The target is a ribbon-helix-helix domain-containing protein from Alphaproteobacteria, possibly one domain of a longer sequence: MTETPVHSNSSITKRSIYISGHRTSISLETAFWIKLKEICTDKGVSINECITQIDNRRIHKSEPNLSSAIRVFILNYIQKNNLSK

The starting binder is an antibody Fv, its heavy chain marked H: and its light chain L:, each numbered sequentially along the chain: VH: QVQLLESGGKLVKPGGSLRLSCAASGFTVSDYNMIWIRQAPGKGLEWISYISVAYGKPIYADSLMGRFTISRDNAKNSLYLQMNSLRTEDTAVYYCARDDKYYDSGGAVYYYIGHWGQGTLVTVSS VL: DIVMTQSPLSLPVTPGEPASISCRSSQSPPEYDLFYSLEWYLQKPGQSPQLLIYLESKRASGVPDRFSGSGSGTDFTLKISRVEAEDAGVYYCMQRLFATLTFGGGTKVEIK

Predicted structure:
């Protein structure tokens, strides 16, 4: 029997995604990717549309890159969502 | 042209069950996020449930306490609302609605409820 | 629980005069809400609701420019610059938080 490696959640994986009519690439730790999917599933929205919205807000806020913006989005979600529970 | 036609509303006793149907035409129901909304006589609009094209689970208003289930049947191009343990407070006109999309020049996506059915009346009374 | 409060509940208006409807949310939308929209719907007597405004201020296709929406945070306003007889009905604000939708209680606009 093989188990999931201890470091799998911190492993960075480059993922090709299709947003706004373009393929683009994001590099995310597995833990962030899993959490993003959980948020989108729980909120009833498409992960591609979520990433598209994060990317569009990133441009308007002059944030440096999409992967970083996704991590910040997840952090803000967890902090504020936990407080309002 | 986009049309939504609800059916199945009728008089039902408290504790009973009823399934509402919404026949869609002019679009493929599985391509859009779909919504149930109700309006008690003389009262305002109340959102009931939301089902998206994503493989996420449907979302329900907390006030329903798990008594209602939204689903769709792609072969019949239809949306359904299964209602169980009905109460007199569930008496309302039930609307089926399509959540439309708007894409801005930057490719961002936004939603709005652009199409509504005419509604079907459910009466829950002894 | 988020509550959307509208005022006034009833608004009699003389044709040609302006009208203003207020909508207040019990909480500000979270900064992380990617799909936030404050929307306005009109339900004319005997009809299904119809969209007027989304994204706080964007008019839906076919909606006359006498309708305008504004506001942010917790306070939102729908204005009708010159009310016409066809504008009679009940106006609802609605807050979209992801796929969770919350309607206000409605404002009945009556034409005198």
């Amino acid at each position: 029997m093989t188990e999931t490696p201890v470091h799998s959640n911190s492993s960075i994986t480059k993922r090709s995604i299709y947003i706004s009519g373009h393929r683009t690439s994001i590099s995310l730790e597995t833990a962030f990717w899993i959490k993003l999917k959980e948020i989108c599933t729980d909120k009833g929205v498409s992960i591609n549309e979520c990433i598209t919205q994060i990317d569009n807000r990133r441009i308007h806020k002059s944030e440096p890159n999409l992967s970083s913006a996704i991590r910040v989005f997840i952090l803000n979600y967890i902090q504020k969502n936990n407080l309002s529970k | 042209q986009v049309q939504l036609l609800e059916s199945g509303g009728k008089l039902v006793k408290p504790g009973g069950s009823l399934r509402l149907s919404c026949a869609a035409s002019g679009f493929t129901v599985s391509d859009y996020n779909m919504i149930w909304i109700r309006q008690a006589p003389g009262k305002g609009l109340e959102w009931i449930s939301y089902i998206s094209v994503a493989y996420g689970k449907p979302i329900y208003a907390d006030s329903l306490m798990g008594r209602f289930t939204i689903s769709r049947d792609n072969a019949k191009n239809s949306l359904y609302l299964q209602m169980n343990s009905l109460r007199t407070e569930d008496t309302a006109v039930y609307y089926c609605a399509r959540d439309d999309k708007y894409y801005d020049s930057g490719g961002a996506v936004y939603y709005y409820i652009g199409h509504w059915g005419q509604g079907t009346l459910v009466t829950v009374s002894s | 629980d988020i509550v959307m409060t509208q005022s006034p509940l009833s608004l009699p208006v003389t044709p040609g005069e302006p009208a203003s409807i207020s909508c207040r949310s019990s909480q500000s939308p979270p900064e992380y809400d990617l799909f936030y929209s404050l929307e306005w719907y009109l339900q004319k007597p005997g009809q299904s609701p119809q969209l007027l405004i989304y994204l706080e201020s964007k008019r839906a296709s076919g909606v006359p420019d006498r309708f305008s929406g504004s506001g942010s945070g917790t306070d939102f306003t729908l204005k009708i610059s010159r009310v016409e007889a066809e504008d009679a009905g009940v106006y609802y604000c609605m807050q979209r938080l992801f796929a969770t939708l919350t309607f206000g209680g409605g404002t009945k606009v009556e034409i005198k």

Every structure and every outcome below was computed, not measured, so each effect on binding is a prediction drawn from models.

The first candidate carried three light-chain substitutions: glycine in place of L:Pro30 in CDR-L1, aspartate in place of L:Glu56 in CDR-L2, and aspartate in place of L:Leu97 in CDR-L3. None of the three original residues held a steady contact with the target. Against the start, this candidate ranked far lower, and the start remained the running best. The model could not settle on a dependable placement for the complex, so there were no new contacts to read and the contacts do not explain the drop.

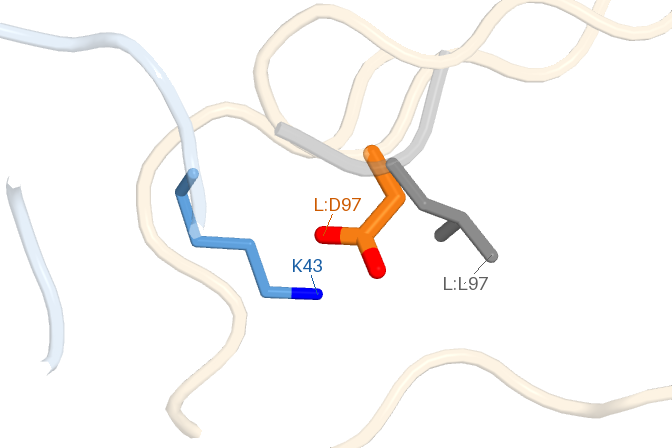
Aspartate (orange) in place of L:Leu97 (gray), with the target's Lys43 in blue. Only one of the repeated predictions is pictured each time, with dashes for its possible hydrogen bonds; the discussion ignores those that don't recur across predictions.

The second candidate changed three residues with broad contacts. Histidine took the place of L:Leu34, which packed on the target's Cys50, Gln53, Ile54, Arg57 and Phe73 and whose backbone hydrogen-bonded to Gln53. Tyrosine took the place of L:Phe35, packed on Val45, Glu49, Cys50 and Gln53. Leucine took the place of L:Phe98, packed on Lys43 and Val45. The combination was predicted to be very harmful, and the start was kept. No reliable pose came out. One plausible reason is that histidine is more polar than leucine and suits a largely greasy contact less well, but the three changes cannot be separated.

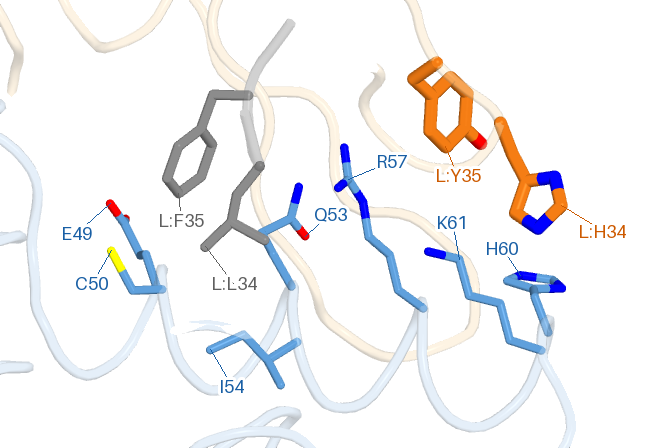
Histidine in place of L:Leu34 and tyrosine in place of L:Phe35, laid onto the earlier design's pose, with target residues Glu49, Cys50, Gln53, Ile54, Arg57, His60 and Lys61.

The third candidate put leucine in place of H:Ala108 and asparagine in place of H:Val109, both in CDR-H3, and tryptophan in place of L:Ala99 in CDR-L3. H:Ala108 packed on the target's Asn56. H:Val109 packed on Glu49 and Gln53, with a backbone hydrogen bond to Gln53. L:Ala99 only grazed Lys43 and Gly44. The candidate was inferior by the score, and the start stayed in place. The tryptophan did gain contacts, packing on Lys43 and Val45 and hydrogen-bonding to the backbone of Lys43. The asparagine, however, no longer packed on Glu49, and the backbone hydrogen bonds from L:Glu31 and L:Asp33 to Arg57 disappeared. The added bulk probably did not repay those losses.

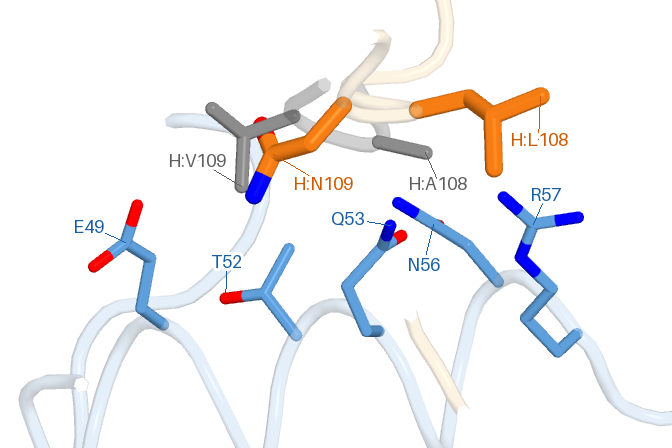
Asparagine in place of H:Val109 and leucine in place of H:Ala108, near the target's Glu49, Thr52, Gln53, Asn56 and Arg57.

The fourth candidate was a single substitution, asparagine in place of H:Asp104 in CDR-H3, where the aspartate had no steady target contact. It was predicted to be harmless, ranking about level with the start, which was retained. The asparagine made no steady contact either, so removing the negative charge here apparently mattered little.

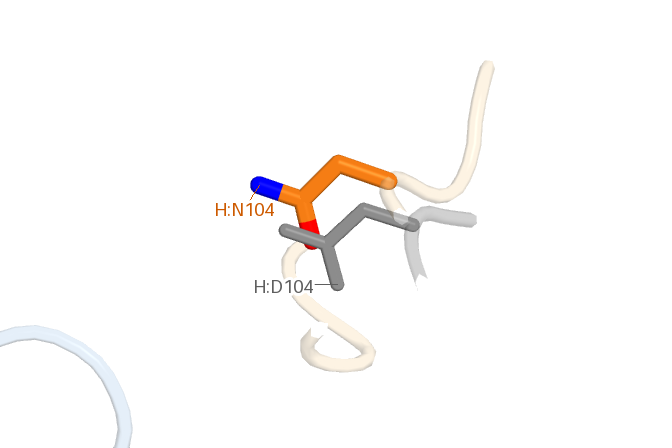
Asparagine in place of H:Asp104, with no target residue close enough to be drawn.

The fifth candidate combined leucine in place of H:Ile59 in CDR-H2, phenylalanine in place of H:Tyr110 in CDR-H3, and leucine in place of L:Phe35. The isoleucine packed on the target's Lys43 and Gly44, the tyrosine lightly touched Gln53, and L:Phe35 had the broad packing already described. The modelled interaction got much weaker, so the start carried on. The complex again had no trustworthy pose. Leucine lacks the flat aromatic ring of phenylalanine, which may have cost packing at position 35, though the other two changes could share the blame.

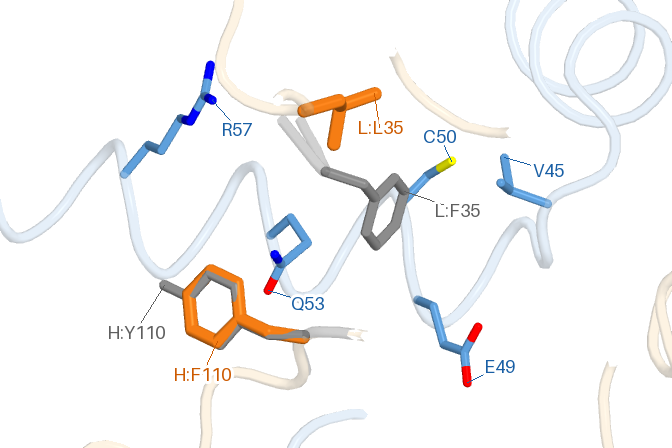
Leucine in place of L:Phe35 and phenylalanine in place of H:Tyr110, laid onto the earlier design's pose, with the target's Val45, Glu49, Cys50, Gln53 and Arg57.

The sixth candidate placed lysine at H:Tyr111 in CDR-H3, tyrosine at L:Leu34 and leucine at L:Phe98. H:Tyr111 hydrogen-bonded to the target's Glu49; the two light-chain residues made the packing contacts given earlier. This one ranked far lower than the start, which was kept. With no dependable pose, the cause stays uncertain. Lysine could in principle attract Glu49, so charge alone does not explain the result; the larger, more polar tyrosine may have fitted poorly where leucine had packed.

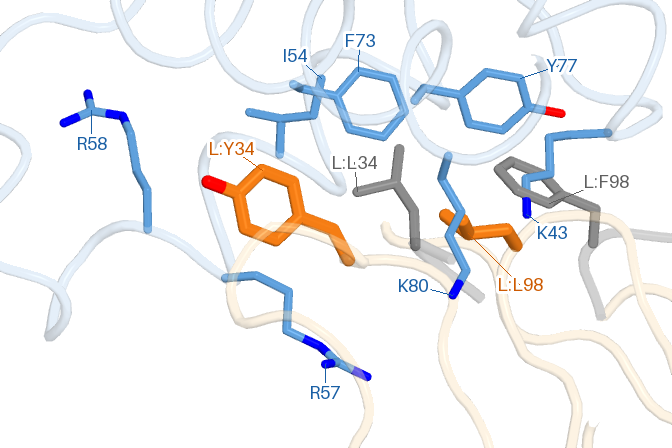
Tyrosine in place of L:Leu34 and leucine in place of L:Phe98, with the target's Lys43, Ile54, Arg57, Arg58, Phe73, Tyr77 and Lys80.

The seventh candidate had tyrosine in place of H:Gly106, serine in place of H:Ala108 and serine in place of L:Phe35. H:Gly106 had slight contact with the target's Ser20 and Asn56, H:Ala108 packed on Asn56, and L:Phe35 packed on Val45, Glu49, Cys50 and Gln53. By the score it was far inferior, leaving the start as the running best. The model lost its confident placement. Serine is small and polar, so it probably could not replace the packing of a phenylalanine.

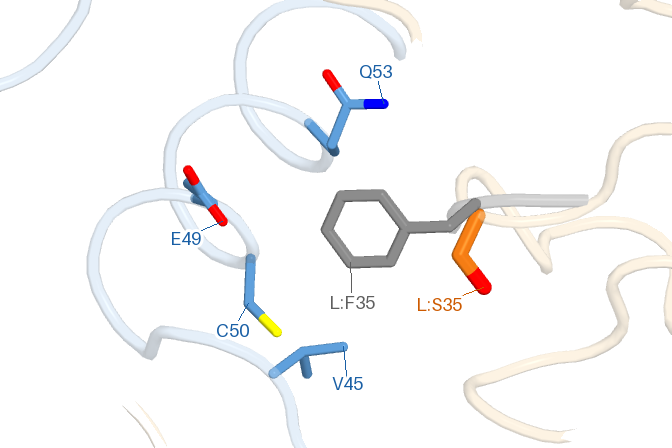
Serine in place of L:Phe35, laid onto the earlier design's pose, with the target's Val45, Glu49, Cys50 and Gln53.

The eighth candidate joined asparagine in place of H:Asp104, glycine in place of L:Pro30 and aspartate in place of L:Leu97. None of these positions held a steady contact in the start. Together they were predicted to be helpful: the candidate ranked higher and became the new running best. L:Asp97 formed a salt bridge with the target's Lys43, a natural pairing of opposite charges and the likeliest contribution, though no variant isolated it. H:Asn104 and L:Gly30 made only light contacts. Elsewhere, H:Tyr55 now packed on Thr41, while H:Ile59 lost its packing on Lys43 and Gly44.

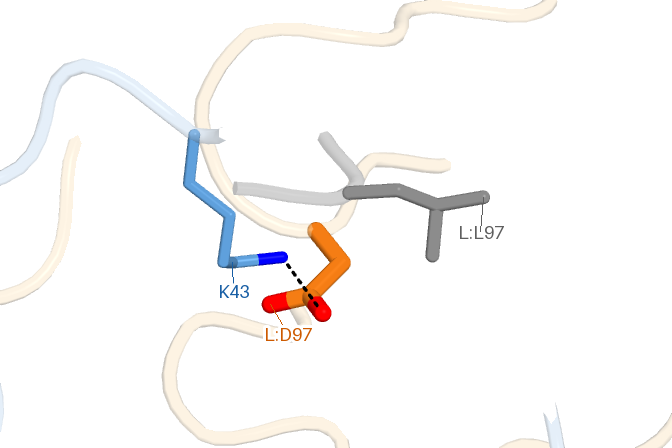
Aspartate in place of L:Leu97, with the target's Lys43.

The ninth candidate started from that new running best. It set asparagine at H:Gly106, whose backbone now hydrogen-bonded to the target's Ser20; tryptophan at L:Tyr32, which packed on Phe73 and Asn76; and arginine at L:Asp33, which had a backbone hydrogen bond to Arg57 and a salt bridge with Lys80. The candidate ranked lower, and the running best was unchanged. H:Asn106 added a hydrogen bond to Asn56, and the tryptophan shifted its packing to Tyr77 and Lys80. The arginine kept only the backbone bond. Its positive charge could not pair with Lys80, which may explain part of the loss.

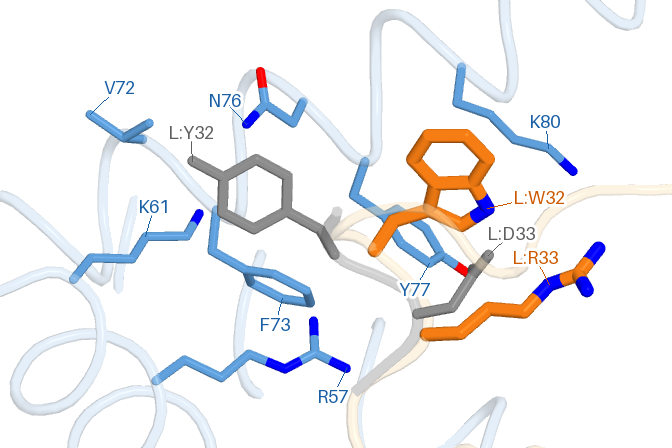
Tryptophan in place of L:Tyr32 and arginine in place of L:Asp33, near the target's Arg57, Lys61, Val72, Phe73, Asn76, Tyr77 and Lys80.

The tenth candidate used phenylalanine in place of H:Tyr111, which hydrogen-bonded to the target's Glu49, leucine in place of L:Tyr32 and threonine in place of L:Asp33. The two light-chain residues had the contacts just described. A very harmful effect was predicted, so the running best stood. No firm pose remained. Phenylalanine has no hydroxyl to bond with Glu49, and threonine has no charge to pair with Lys80; either loss could have contributed.

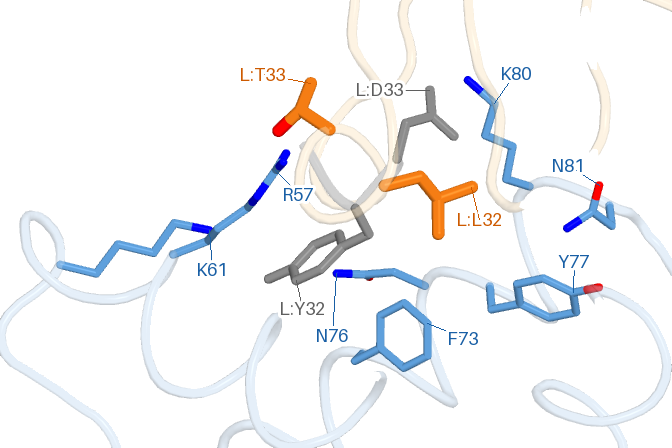
Leucine in place of L:Tyr32 and threonine in place of L:Asp33, with the target's Arg57, Lys61, Phe73, Asn76, Tyr77, Lys80 and Asn81.

The eleventh candidate brought serine in place of H:Gly106, asparagine in place of L:Asp33 and phenylalanine in place of L:Leu34. At this stage the leucine packed on the target's Gln53, Ile54, Arg57 and Phe73, with a backbone hydrogen bond to Gln53. The candidate fell far below the running best, which was kept. The phenylalanine packed on the same four residues, but its backbone bonded to Arg57 instead. L:Asn33 had no steady contact, as expected for a neutral side chain that cannot form the salt bridge with Lys80, and H:Ser106 lost the bond to Ser20.

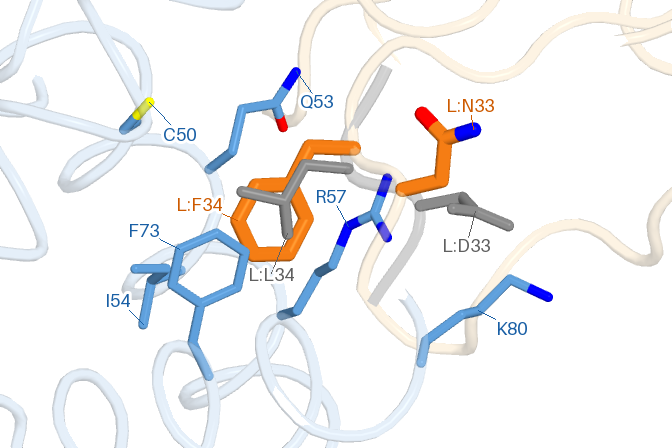
Phenylalanine in place of L:Leu34 and asparagine in place of L:Asp33, with the target's Cys50, Gln53, Ile54, Arg57, Phe73 and Lys80.

The twelfth candidate combined phenylalanine in place of H:Gly106, glycine in place of L:Leu34 and serine in place of L:Phe98, which packed on the target's Lys43, Gly44 and Val45. The modelled interaction was much weaker than in the running best, which did not change. No confident arrangement survived. Glycine and serine are both far smaller than the residues they replaced, so lost packing is a reasonable inference.

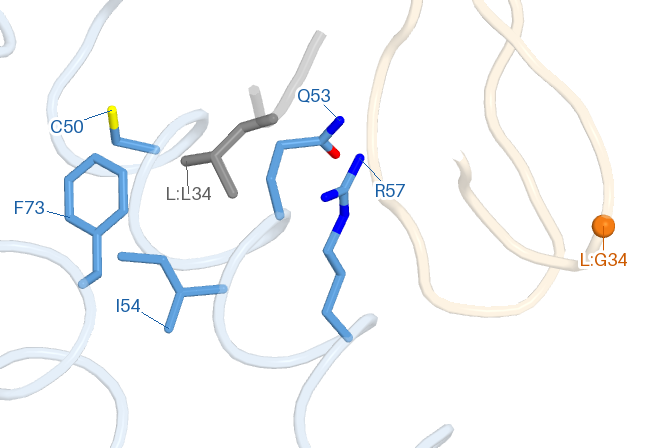
Glycine in place of L:Leu34, laid onto the earlier design's pose, with the target's Cys50, Gln53, Ile54, Arg57 and Phe73.

The thirteenth candidate made one substitution, asparagine in place of H:Gly56 in CDR-H2. The glycine had no steady target contact. The candidate was superior by the score and became the running best. The asparagine itself still touched nothing steadily. Nearby, H:Tyr55 gained packing on the target's Cys40, H:Ala108 packed on Gln53 and H:Tyr110 hydrogen-bonded to Gln53, while the L:Leu34 backbone bond to Gln53 was lost. The effect may be indirect; the contacts do not settle how.

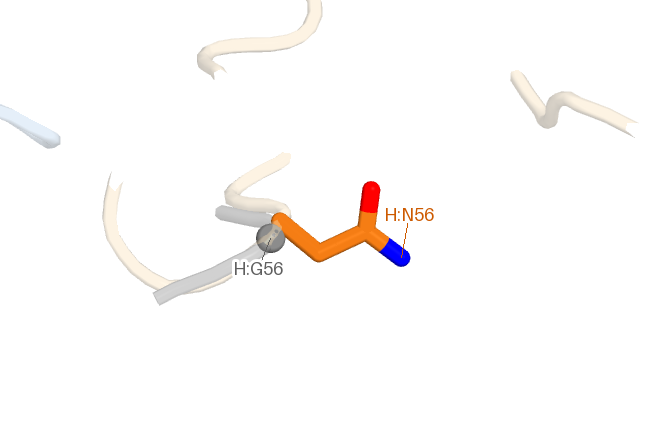
Asparagine in place of H:Gly56, with no target residue close enough to be drawn.

The fourteenth candidate, built on this improved design, tested proline alone in place of H:Tyr111, the residue hydrogen-bonded to the target's Glu49. It ranked lower, and the running best was retained. Proline made no steady contact, its side chain having no group to hydrogen-bond with Glu49. H:Lys57 gained a salt bridge with Asp42, but H:Ser52 lost its bond to the backbone of Gly44.

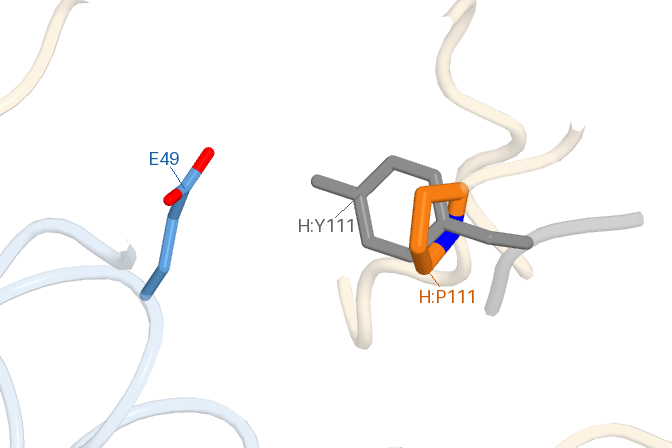
Proline in place of H:Tyr111, with the target's Glu49.

The fifteenth candidate placed leucine alone at L:Gly30, which had only a light touch on the target's Arg57. It was predicted to be very harmful, so the glycine stayed. The leucine packed on Lys80, and H:Ile59 regained packing on Lys43. A greasy side chain beside a charged lysine may be a poor match, but these modest contact changes do not account for so large a drop.

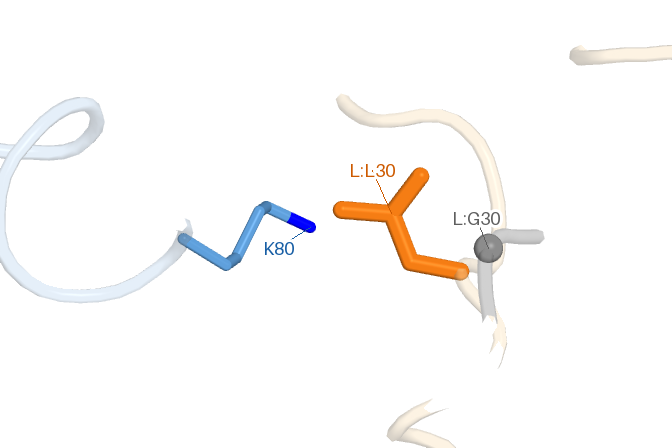
Leucine in place of L:Gly30, with the target's Lys80.

The sixteenth candidate had tryptophan in place of H:Ala54, leucine in place of H:Val109 and isoleucine in place of L:Phe35. H:Ala54 packed on the target's Val45; H:Val109 packed on Glu49 and kept its backbone bond to Gln53; L:Phe35 now packed on Lys43, Val45, Glu49, Cys50 and Gln53. This candidate was far inferior by the score, and the running best was kept. Its pose was not dependable. Tryptophan is much larger than alanine and may have crowded the interface, though the trio cannot be untangled.

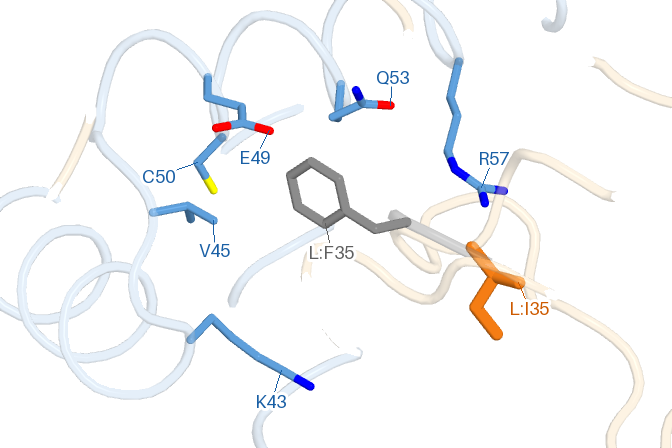
Isoleucine in place of L:Phe35, with the target's Lys43, Val45, Glu49, Cys50, Gln53 and Arg57.

The seventeenth candidate put serine at H:Gly106, phenylalanine at L:Tyr32 and leucine at L:Phe98. The original residues bonded through the backbone to the target's Ser20, packed on Phe73 and Asn76, and packed on Lys43, Gly44 and Val45, respectively. It ranked lower, leaving the running best unchanged. H:Ser106 kept the Ser20 bond and added one to Asn56, and L:Phe32 also reached Val72. L:Leu98, without an aromatic ring, no longer packed on Gly44, and H:Asn104 lost its hydrogen bond to Asn56. Those losses may have outweighed the gains.

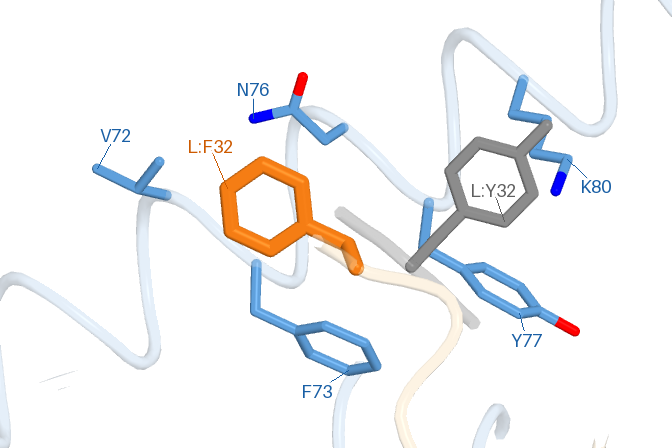
Phenylalanine in place of L:Tyr32, with the target's Val72, Phe73, Asn76, Tyr77 and Lys80.

The eighteenth candidate changed only L:Leu34, to serine. The leucine packed on the target's Gln53, Ile54, Arg57 and Phe73. The substitution was predicted to be very harmful, and the running best stood. The model had no reliable pose to offer. Serine is smaller and more polar, so it probably could not supply the leucine's greasy packing.

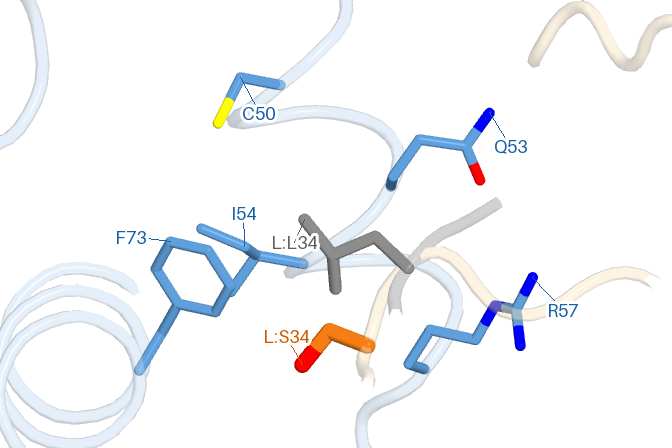
Serine in place of L:Leu34, with the target's Cys50, Gln53, Ile54, Arg57 and Phe73.

The best design overall was therefore the thirteenth candidate, with asparagine at H:56 and H:104, glycine at L:30 and aspartate at L:97. It ranked far higher than the start, though its modelled interface is only moderately confident: VH: QVQLLESGGKLVKPGGSLRLSCAASGFTVSDYNMIWIRQAPGKGLEWISYISVAYNKPIYADSLMGRFTISRDNAKNSLYLQMNSLRTEDTAVYYCARDDKYYNSGGAVYYYIGHWGQGTLVTVSS VL: DIVMTQSPLSLPVTPGEPASISCRSSQSPGEYDLFYSLEWYLQKPGQSPQLLIYLESKRASGVPDRFSGSGSGTDFTLKISRVEAEDAGVYYCMQRDFATLTFGGGTKVEIK

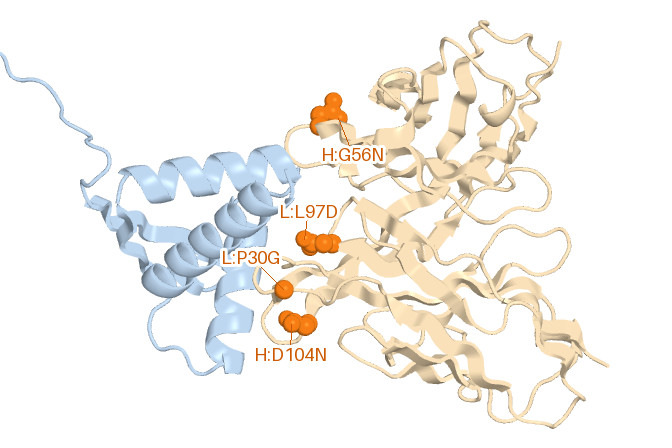
The whole final complex, target in pale blue and binder in pale orange, with the side chains that differ from the start as orange spheres.

What, then, do the predictions favor against this target? At the center they favor leucine at L:34, against Gln53, Ile54, Arg57 and Phe73. Serine alone was very harmful there, and histidine, tyrosine, phenylalanine and glycine all failed in combinations. Beside it, phenylalanine is favored at L:35 and L:98, around Lys43 and Val45; every replacement tried ranked lower, but never alone, so this lesson is less certain. An aromatic residue, tyrosine so far, seems to suit L:32 near Phe73, with the same caution.

Charge matters at the edges. Aspartate at L:97 can pair with Lys43, and aspartate at L:33 with Lys80; neutral or positive replacements at L:33 ranked lower, always in company. On the heavy chain, H:Tyr111 is worth keeping for its hydrogen bond to Glu49, since proline alone weakened the prediction. Asparagine at H:56 helped without touching the target, a reminder that contacts are not the whole story.

The predictions advise against leucine at L:30, where glycine is preferred, and against shrinking the greasy core. They also give no support for bulk at H:54 or H:106, or for changing H:Val109, though those substitutions were only tested in groups.